The surface this binder covers is a stretch of helices and an adjoining loop on DNA polymerase subunit beta from the Bacillus cereus group. It mixes acidic and basic side chains with hydrophobic patches. The binder is an antibody Fv. All structures and binding outcomes here come from computation, and none has been measured.

Target sequence: MKGISHWLQSSLIKIQSALKANDELKASYIVQTSTWTLLEGIWAINNKPVPPAGSVLKYIQTLPNKPIHLDALLNKLFLDDTKDRIKAAIELIEWVLHK

Starting binder: VH: DVQLQESGPSLVKPSQTLSLTCSVTGDSKRILYASWIRKFPGNRLEYMGYVFSDYYEVYNPSLKSRISITRDTSKNQYYLDLNSVTTEDTATYYCANSEYDYWGQGTLVTVSA VL: DIVLTQSPATLSVTPGNSVSLSCRASQSINNNLHWYQQKSHESPRLLIKFANQLQSGIPSRFSGSGSGTDFTLSINSVETEDFGMYFCQQSKGDPLTFGGGTKLEIK

Modelled complex:
């Protein structure tokens, strides 16, 4: 958990810095490279190892400790356009870091 | 322990802007952000939206052209502005934290000429 | 928007009897259904998250069940402090939406 938290804190700072500079490409890149660690963080908050990549989204519904609108945020993160993906990533990262 | 409390005018005239403040006291680091919800006469609840970080807000599409939610992290306050109100905006306005387990007491705002 | 339909609109019950309140979603929301109680002149109170997770401080006579589109809030042996409004809320999709409520009143 401490390594995940450190990584996500660094990612959050870099995403926010890129957004302040109007560098959406950089922000989107950092979101993409941080997404797996973000999922690992959600699982770690539940004291569970992350499942294999092919099943992580299938089993995430079974987790008891998750944000109220996790499903809506995951849909934005993986299915919506770049701006909504970045926003969803930020909200999920902040949720993990506050736990 | 954390407390949320709404404040602002109880009476607003049509076409004006409704402005409310949500103040967070106590262990304010326990909330990630606050959301705004309103309850109309007749017990209908409507989610309005929230802001998190300095550059991202989420609004109910039905309000998108009229709503602005902002925050001041140094004061632990969240602000709701609703423009161009009509009598249909008469409601009790609540703020709640991101997990909806802490709510303010609510403030009744009447929109009337 | 995902529409939540609560039934009945009003439920009259004698204290000590058990009741069930229904919430039906216009599309599948998996377990993203939450229940609130609101008494007169009070703020909403979160009872149950994710269909069946009873919140801390809520009496064990409250329970939730269901998934997909059909959800139930059950109150075993209703007490006088339980009378008031009950709302369901979905968090599967934006915007978050609430049901129209069920008023639980004394018979």
């Amino acid at each position: 958990m401490k390594g995940i938290s450190h990584w996500l804190q660094s990612s959050l700072i870099k995403i926010q810095s890129a957004l302040k500079a109007n560098d959406e490409l950089k922000a989107s890149y950092i979101v993409q490279t941080s997404t797996w660690t973000l999922l690992e963080g959600i699982w770690a908050i539940n004291n569970k190892p992350v499942p294999p990549a092919g099943s992580v989204l299938k089993y995430i519904q079974t987790l008891p400790n998750k944000p109220i609108h996790l499903d809506a945020l995951l849909n934005k993160l993986f299915l919506d356009d770049t701006k909504d993906r970045i926003k969803a990533a930020i909200e999920l990262i902040e949720w993990v870091l506050h736990k | 322990d954390v407390q949320l409390q709404e404040s602002g005018p109880s009476l607003v005239k049509p076409s004006q802007t409704l402005s409310l403040t949500c103040s967070v006291t106590g262990d304010s680091k326990r909330i990630l952000y606050a959301s705004w919800i309103r309850k109309f006469p007749g017990n209908r609840l409507e989610y309005m939206g929230y802001v998190f970080s300095d550059y991202y807000e989420v609004y109910n599409p039905s309000l998108k052209s009229r709503i602005s939610i902002t925050r001041d992290t140094s004061k632990n306050q969240y602000y709701l502005d609703l423009n161009s109100v009509t009598t249909e905006d008469t409601a009790t306005y609540y703020c709640a934290n991101s997990e909806y387990d802490y709510w303010g007491q609510g403030t009744l705002v009447t929109v009337s000429a | 928007d995902i529409v939540l339909t609560q039934s009945p609109a009003t439920l009259s019950v004698t204290p000590g009897n058990s009741v069930s309140l229904s919430c039906r979603a216009s599309q599948s929301i998996n377990n993203n259904l939450h229940w609130y109680q609101q008494k007169s002149h009070e703020s909403p109170r979160l009872l149950i998250k994710f269909a069946n997770q009873l919140q801390s401080g809520i009496p064990s006579r409250f329970s939730g069940s269901g998934s997909g589109t059909d959800f139930t809030l059950s109150i075993n042996s209703v007490e006088t402090e339980d009378f008031g409004m009950y709302f369901c809320q979905q968090s599967k999709g934006d915007p978050l939406t609430f049901g129209g409520g069920t008023k639980l009143e004394i018979k």

H: and L: mark the binder's heavy and light chains, each numbered sequentially, and target residues have no prefix. At the start, H:Y33 and H:Y50 hydrogen-bond to the helical residue E91, while H:L32 rests against E94, W95 and H98. Both chains gather around I68 in the loop, and the light chain also reaches D71 and K76. Each step mutates the running best, which is initially this design.

## Step 1: CDR-L1

Problem: Does the L:N32K/L:H34V variant retain less predicted affinity than the running best?

Solution: Yes, it is predicted to retain far less. L:N32 hydrogen-bonds to D71 and L:H34 lies against I68 before the change. The variant has no reliable placement on the target, so its contacts are unknown and neither mutation can be singled out. The starting design stays.

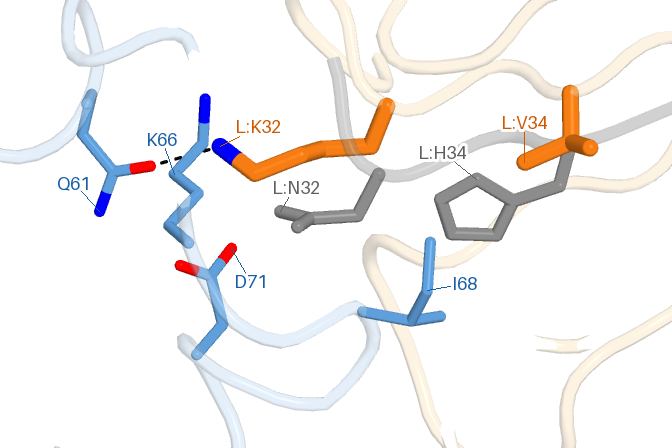
L:N32K/L:H34V is shown near Q61, K66, I68 and D71, with old side chains gray, new ones orange and target residues blue. Here and below, any dashes link polar atoms that lie close in one sampled model; the text follows the consensus of the predictions, so the two can differ.

## Step 2: Two charges removed

Problem: How would you characterise the effect of H:D54S/L:K92N on binding?

Solution: Favourable: predicted binding improves. Neither residue at H:54 holds a steady contact. L:K92 gives up a salt bridge to D71, the asparagine only grazes D71, A72 and N75, and L:L96 leaves H69. These contacts do not explain the gain. Both mutations enter the running best.

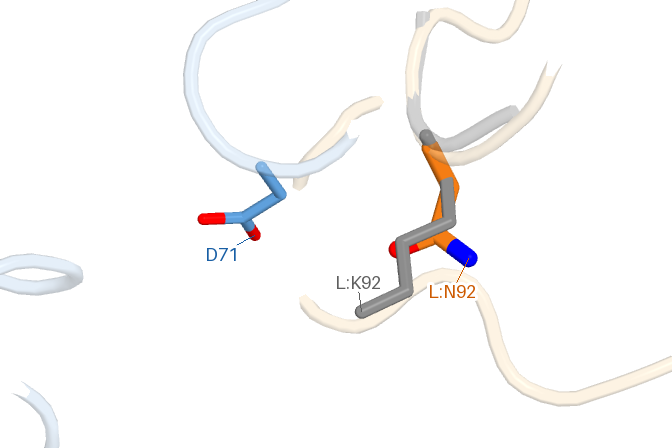
L:K92N is shown beside D71.

## Step 3: Three tyrosines

Problem: What would you expect H:Y50F/H:Y55P/H:Y100Q to do to binding strength, if anything?

Solution: Weaken it greatly, according to the prediction. Phenylalanine lacks the hydroxyl that H:Y50 offers E91, and it settles against H69 in a shifted pose. H:P55 loses a faint contact with Q16 and L19, and H:Q100 only brushes I68, where the tyrosine packed. The variant is dropped.

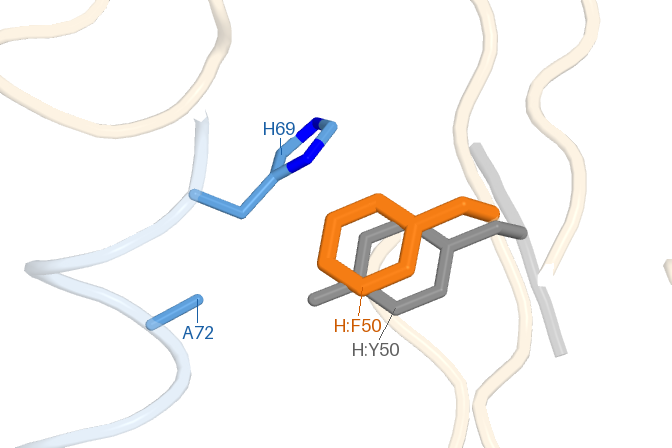
H:Y50F is shown near H69 and A72, with the old binder overlaid on the new pose.

## Step 4: Two acids and a glycine

Problem: Does H:Y33E/H:Y56D/L:N32G push affinity up or down?

Solution: Sharply down in the model. H:E33 puts a negative charge beside E91 in place of a hydrogen bond donor, which probably repels it. As the binder shifts, H:D56 gains a salt bridge to K76 but approaches the acidic D84, and L:G32 loses hold of D71. The running best stands.

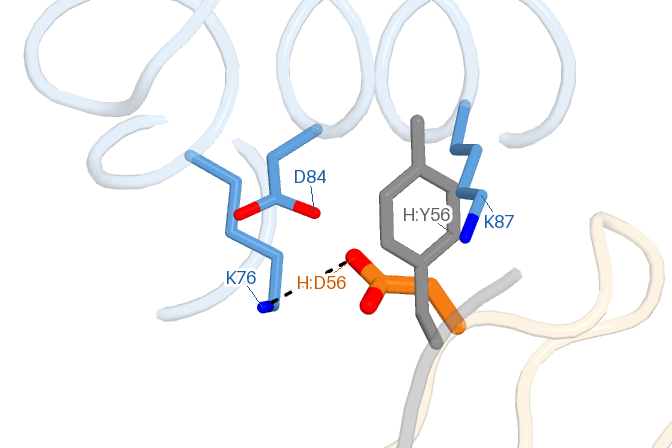
H:Y56D is shown with K76, D84 and K87, with the old binder overlaid on the new pose.

## Step 5: Leucine and threonine for rings

Problem: Should H:Y33L/H:F52T be considered a downgrade from the running best?

Solution: Yes, a large predicted downgrade, so it is discarded. H:L33 touches H69 but cannot make the tyrosine's hydrogen bonds to H69 and E91. H:T52 reaches only E91, whereas the ring also covered I90 and E94. The binder moves, and even the unchanged H:Y50 lets go of E91.

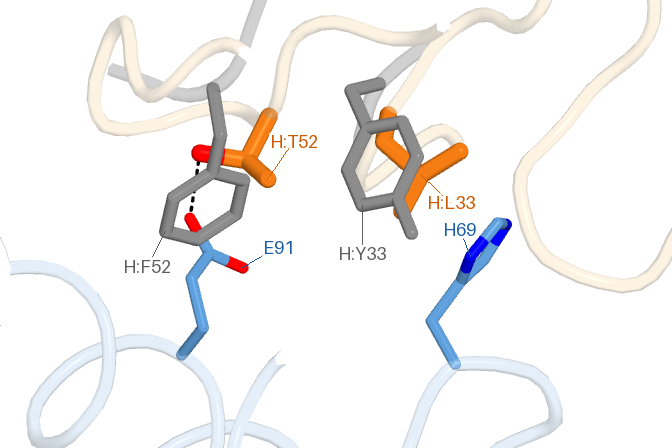
H:Y33L/H:F52T is shown near H69 and E91, with the old binder overlaid on the new pose.

## Step 6: Nonpolar side chains around E91

Problem: Does H:Y33F/H:Y50F/H:F52L retain less affinity than the running best?

Solution: Yes, much less by prediction, and it is set aside. Both new phenylalanines lie against H69 with no hydrogen bond to E91, while H:L52 ends up on L73 in a displaced pose. The rings at H:33 and H:50 survive, suggesting that their hydroxyls matter, although the third mutation prevents a clean test.

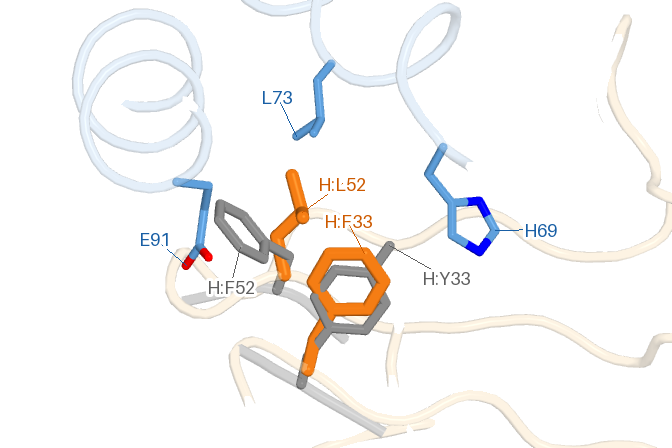
H:Y33F/H:F52L is shown with H69, L73 and E91, with the old binder overlaid on the new pose.

## Step 7: Glycines in CDR-H2

Problem: How does H:F52G/H:S53G/H:Y56F affect binding?

Solution: Very unfavourably: modelled binding suffers badly. H:G52 gives up the packing across I90, E91 and E94. In the altered pose, the H:G53 backbone bonds to E91, and H:F56 leaves I90 to spread over A72, L73, K76, K87 and A88. Adjacent glycines may loosen the loop too much for these contacts to compensate. Nothing is kept.

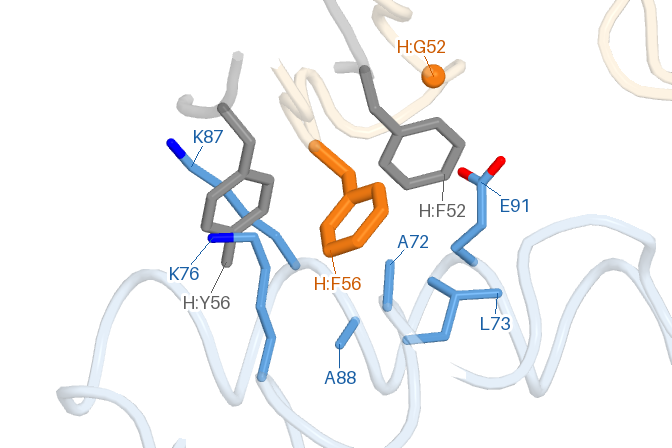
H:F52G/H:Y56F is shown with A72, L73, K76, K87, A88 and E91, with the old binder overlaid on the new pose.

## Step 8: Small hydroxyl side chains

Problem: What would you expect H:V58T/L:N30S to do to binding strength?

Solution: Probably nothing, as the prediction is about level. H:58 trades a glancing contact with K76 for one with K87, and L:S30 loses the asparagine's contact with Q61. These positions seem tolerant of small swaps, but the running best is unchanged.

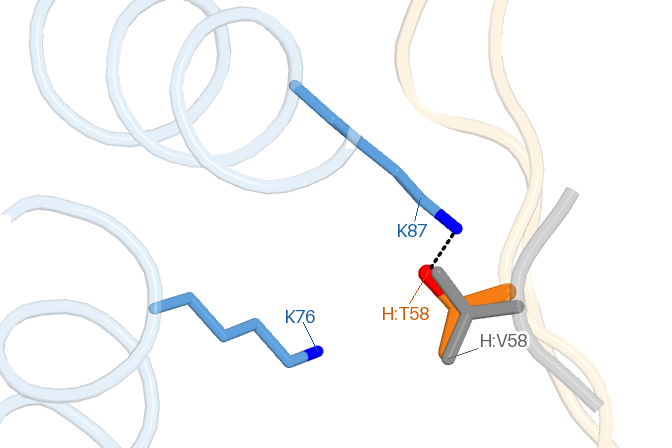
H:V58T is shown with K76 and K87.

## Step 9: Changes in three loops

Problem: In your opinion, does H:Y50F/H:Y100G/L:S91D move affinity up or down?

Solution: Far down, the model predicts. In the running best, H:Y50 bonds to E91, H:Y100 leans on I68, and L:S91 bonds to the I68 backbone. Disturbing helix and loop contacts together is a plausible cause, but the variant's pose is too uncertain to read. It is dropped.

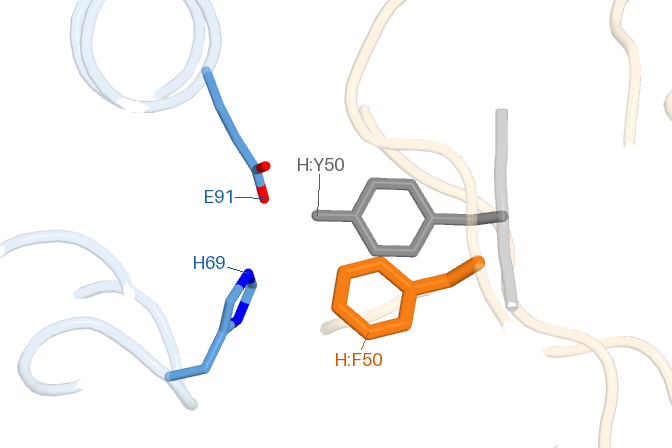
H:Y50F is shown near H69 and E91, with the variant overlaid on the earlier design's pose.

## Step 10: One aromatic from each chain

Problem: Is H:Y56D/L:F50I a downgrade from the running best?

Solution: Yes, a severe one in the prediction. H:D56 loses I90 and pairs with K76, but sits near the like-charged E91. L:I50 touches P64, where the phenylalanine covered K66 and I68. The binder shifts and H:Y33 loses its hydrogen bonds, so the salt bridge appears poor compensation. Neither mutation is kept.

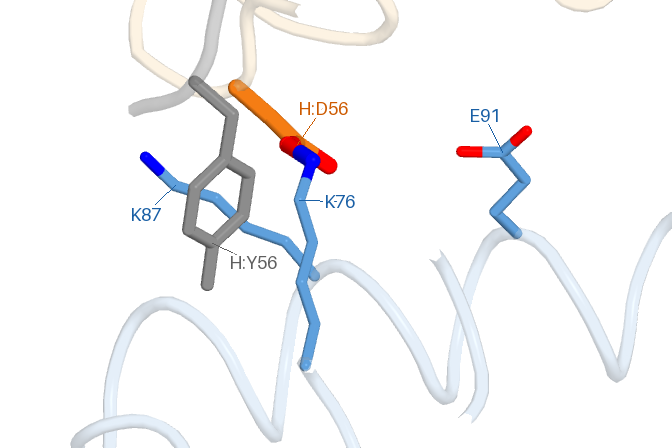
H:Y56D is shown with K76, K87 and E91, with the old binder overlaid on the new pose.

## Step 11: Two shorter side chains

Problem: Does H:Y56V/H:E99D hold less affinity than the running best?

Solution: Yes, it is expected to hold less. H:V56 contacts K76 and K87 but misses I90. H:D99 keeps the charge of H:E99 yet loses its hydrogen bond to the I68 backbone, perhaps for lack of reach. The pose changes and H:Y50 loses its bond to E91. The running best stays.

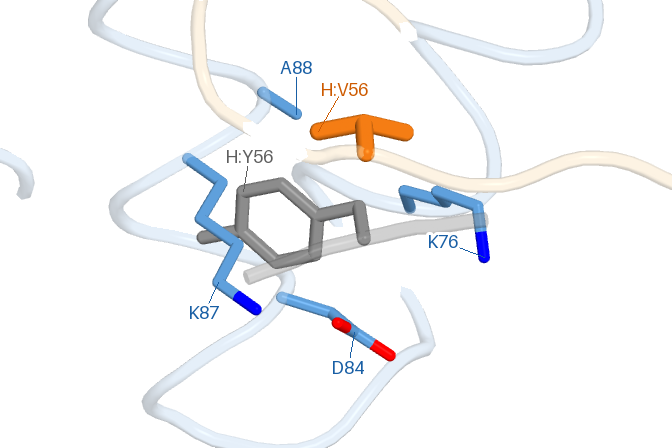
H:Y56V is shown with K76, D84, K87 and A88, with the old binder overlaid on the new pose.

## Step 12: Alanine and proline

Problem: How would you describe the effect of H:Y50A/L:N92P on binding?

Solution: Strongly unfavourable in the model. H:A50 has neither ring nor hydroxyl for E91 and makes no lasting contact. L:P92 sits more firmly against D71 than the asparagine did, but the binder moves and H:Y33 also loses its bond to E91. The pair is discarded.

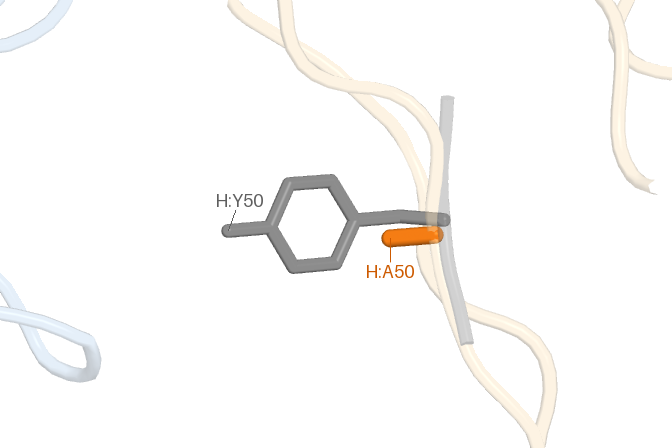
H:Y50A is shown with the old binder overlaid on the new pose and no target residue close enough to draw.

## Step 13: Two valines and an asparagine

Problem: What should H:Y55V/H:Y100N/L:Q53V do to binding strength, if anything?

Solution: It is predicted to weaken it greatly, and is not kept. H:55 has only glancing contacts before and after, and L:V53 touches P64 as the glutamine did. H:N100, however, loses the tyrosine's packing against I68. That is the likeliest cause, though it is not tested alone.

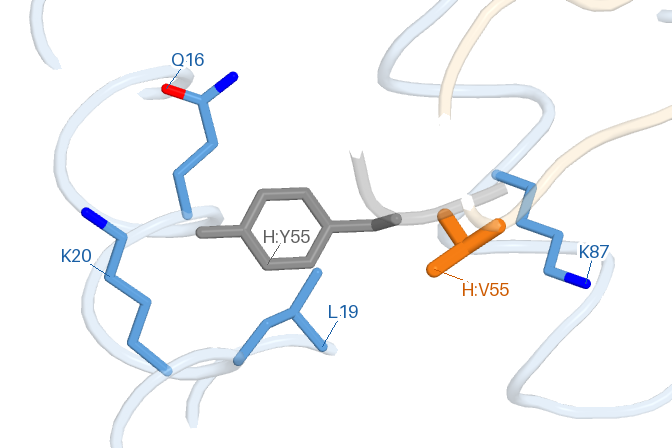
H:Y55V is shown with Q16, L19, K20 and K87.

## Step 14: Modest heavy-chain swaps

Problem: Does H:I31V/H:F52L/H:V58T push affinity up or down?

Solution: Up, by prediction, and all three mutations join the running best. H:V31 still skims H98, H:T58 brushes K87 instead of K76, and H:L52 keeps E91 while releasing I90 and E94. New hydrogen bonds link the H:R30 backbone to H98 and the H:S53 backbone to E94, and H:Y50 takes over the H69 bond from H:Y33.

Leucine may let the loop settle closer, provided the neighbouring tyrosines hold E91, as they could not in step 6. Still, no single mutation can claim the gain.

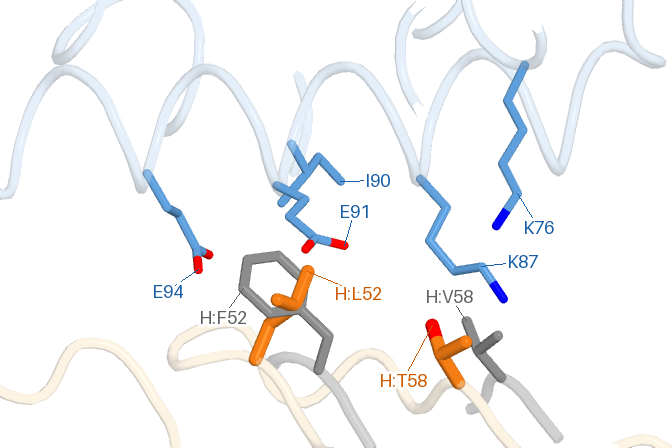
H:F52L/H:V58T is shown with K76, K87, I90, E91 and E94.

## Step 15: One change in each heavy-chain loop

Problem: Should H:A34V/H:E57D/H:S98Y count as a downgrade from the new running best?

Solution: Yes, a predicted downgrade. H:34 stays out of steady contact, and H:D57 keeps the backbone bond to K87. Where H:S98 grazed I68, the tyrosine presses against H69, E91 and W95 and bonds to E91. Meanwhile H:Y33 switches its bond from E91 to E94, and H:S53 loses its bonds to E94. The variant is dropped.

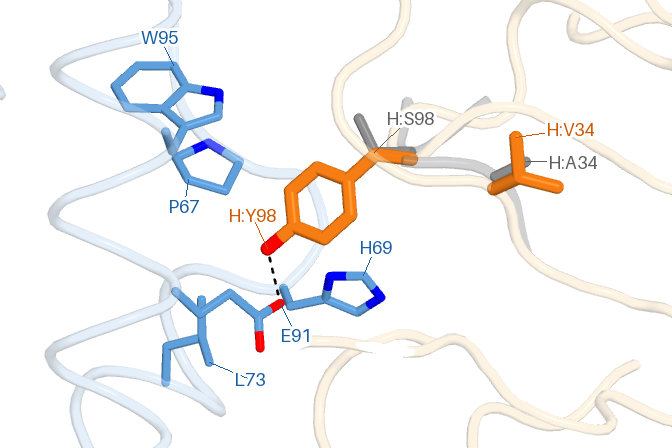
H:A34V/H:S98Y is shown with P67, H69, L73, E91 and W95.

## Step 16: Leaving H:A34 alone

Problem: Does H:E57D/H:S98Y retain less affinity than the running best?

Solution: Yes, computed affinity falls, so the loss does not require H:A34V. H:D57 again keeps its backbone bond, while H:Y98 bonds to H69 and E91. H:Y33 loses its bond to E91, and the H:S53 and H:S54 backbones release E94. The added ring probably disrupts the existing network, though H:E57D may contribute. Neither is kept.

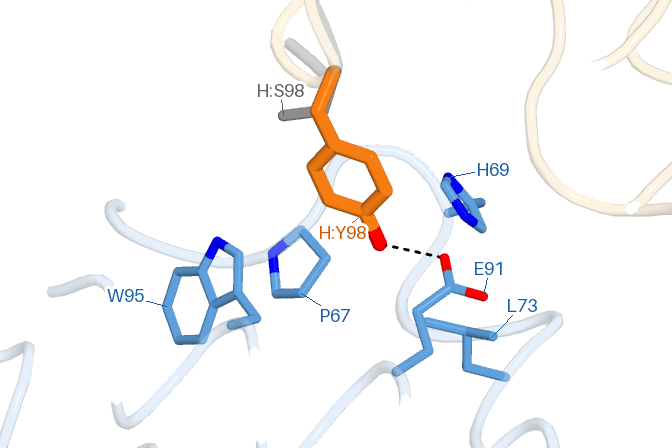
H:S98Y is shown with P67, H69, L73, E91 and W95.

## What this target wants

The overall best is the design from step 14, which carries H:I31V/H:F52L/H:D54S/H:V58T/L:K92N. It is predicted to bind better than the start, with a confidently modelled interface.

Final binder: VH: DVQLQESGPSLVKPSQTLSLTCSVTGDSKRVLYASWIRKFPGNRLEYMGYVLSSYYETYNPSLKSRISITRDTSKNQYYLDLNSVTTEDTATYYCANSEYDYWGQGTLVTVSA VL: DIVLTQSPATLSVTPGNSVSLSCRASQSINNNLHWYQQKSHESPRLLIKFANQLQSGIPSRFSGSGSGTDFTLSINSVETEDFGMYFCQQSNGDPLTFGGGTKLEIK

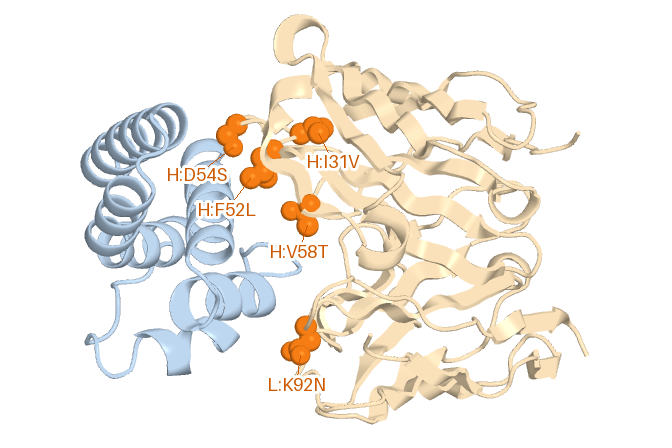
The final complex is shown with the target pale blue, the binder pale orange and the side chains that differ from the start as orange spheres.

The predictions favour tyrosines at H:33 and H:50, whose rings pack against E91 while their hydroxyls bond to it. They also favour tyrosine at H:56, against L19, K87 and I90, and at H:100, against I68. Every variant replacing one of these fares worse, though always alongside other mutations.

Around that core, the best design keeps hydrophobic H:L32 against E94, W95 and H98, leucine at H:52, and small serines at H:53 and H:54 that bond to E94. Its light chain surrounds I68 with the L:H34 and L:F50 rings and the hydrogen-bonding L:S91, and pairs polar L:N32 with D71 and acidic L:D94 with K76.

The predictions argue against acids at H:33 or H:56, paired glycines in CDR-H2, and a bulky ring at H:98. They favour modest changes that preserve the hold on E91 and I68 over new contacts gained at its expense.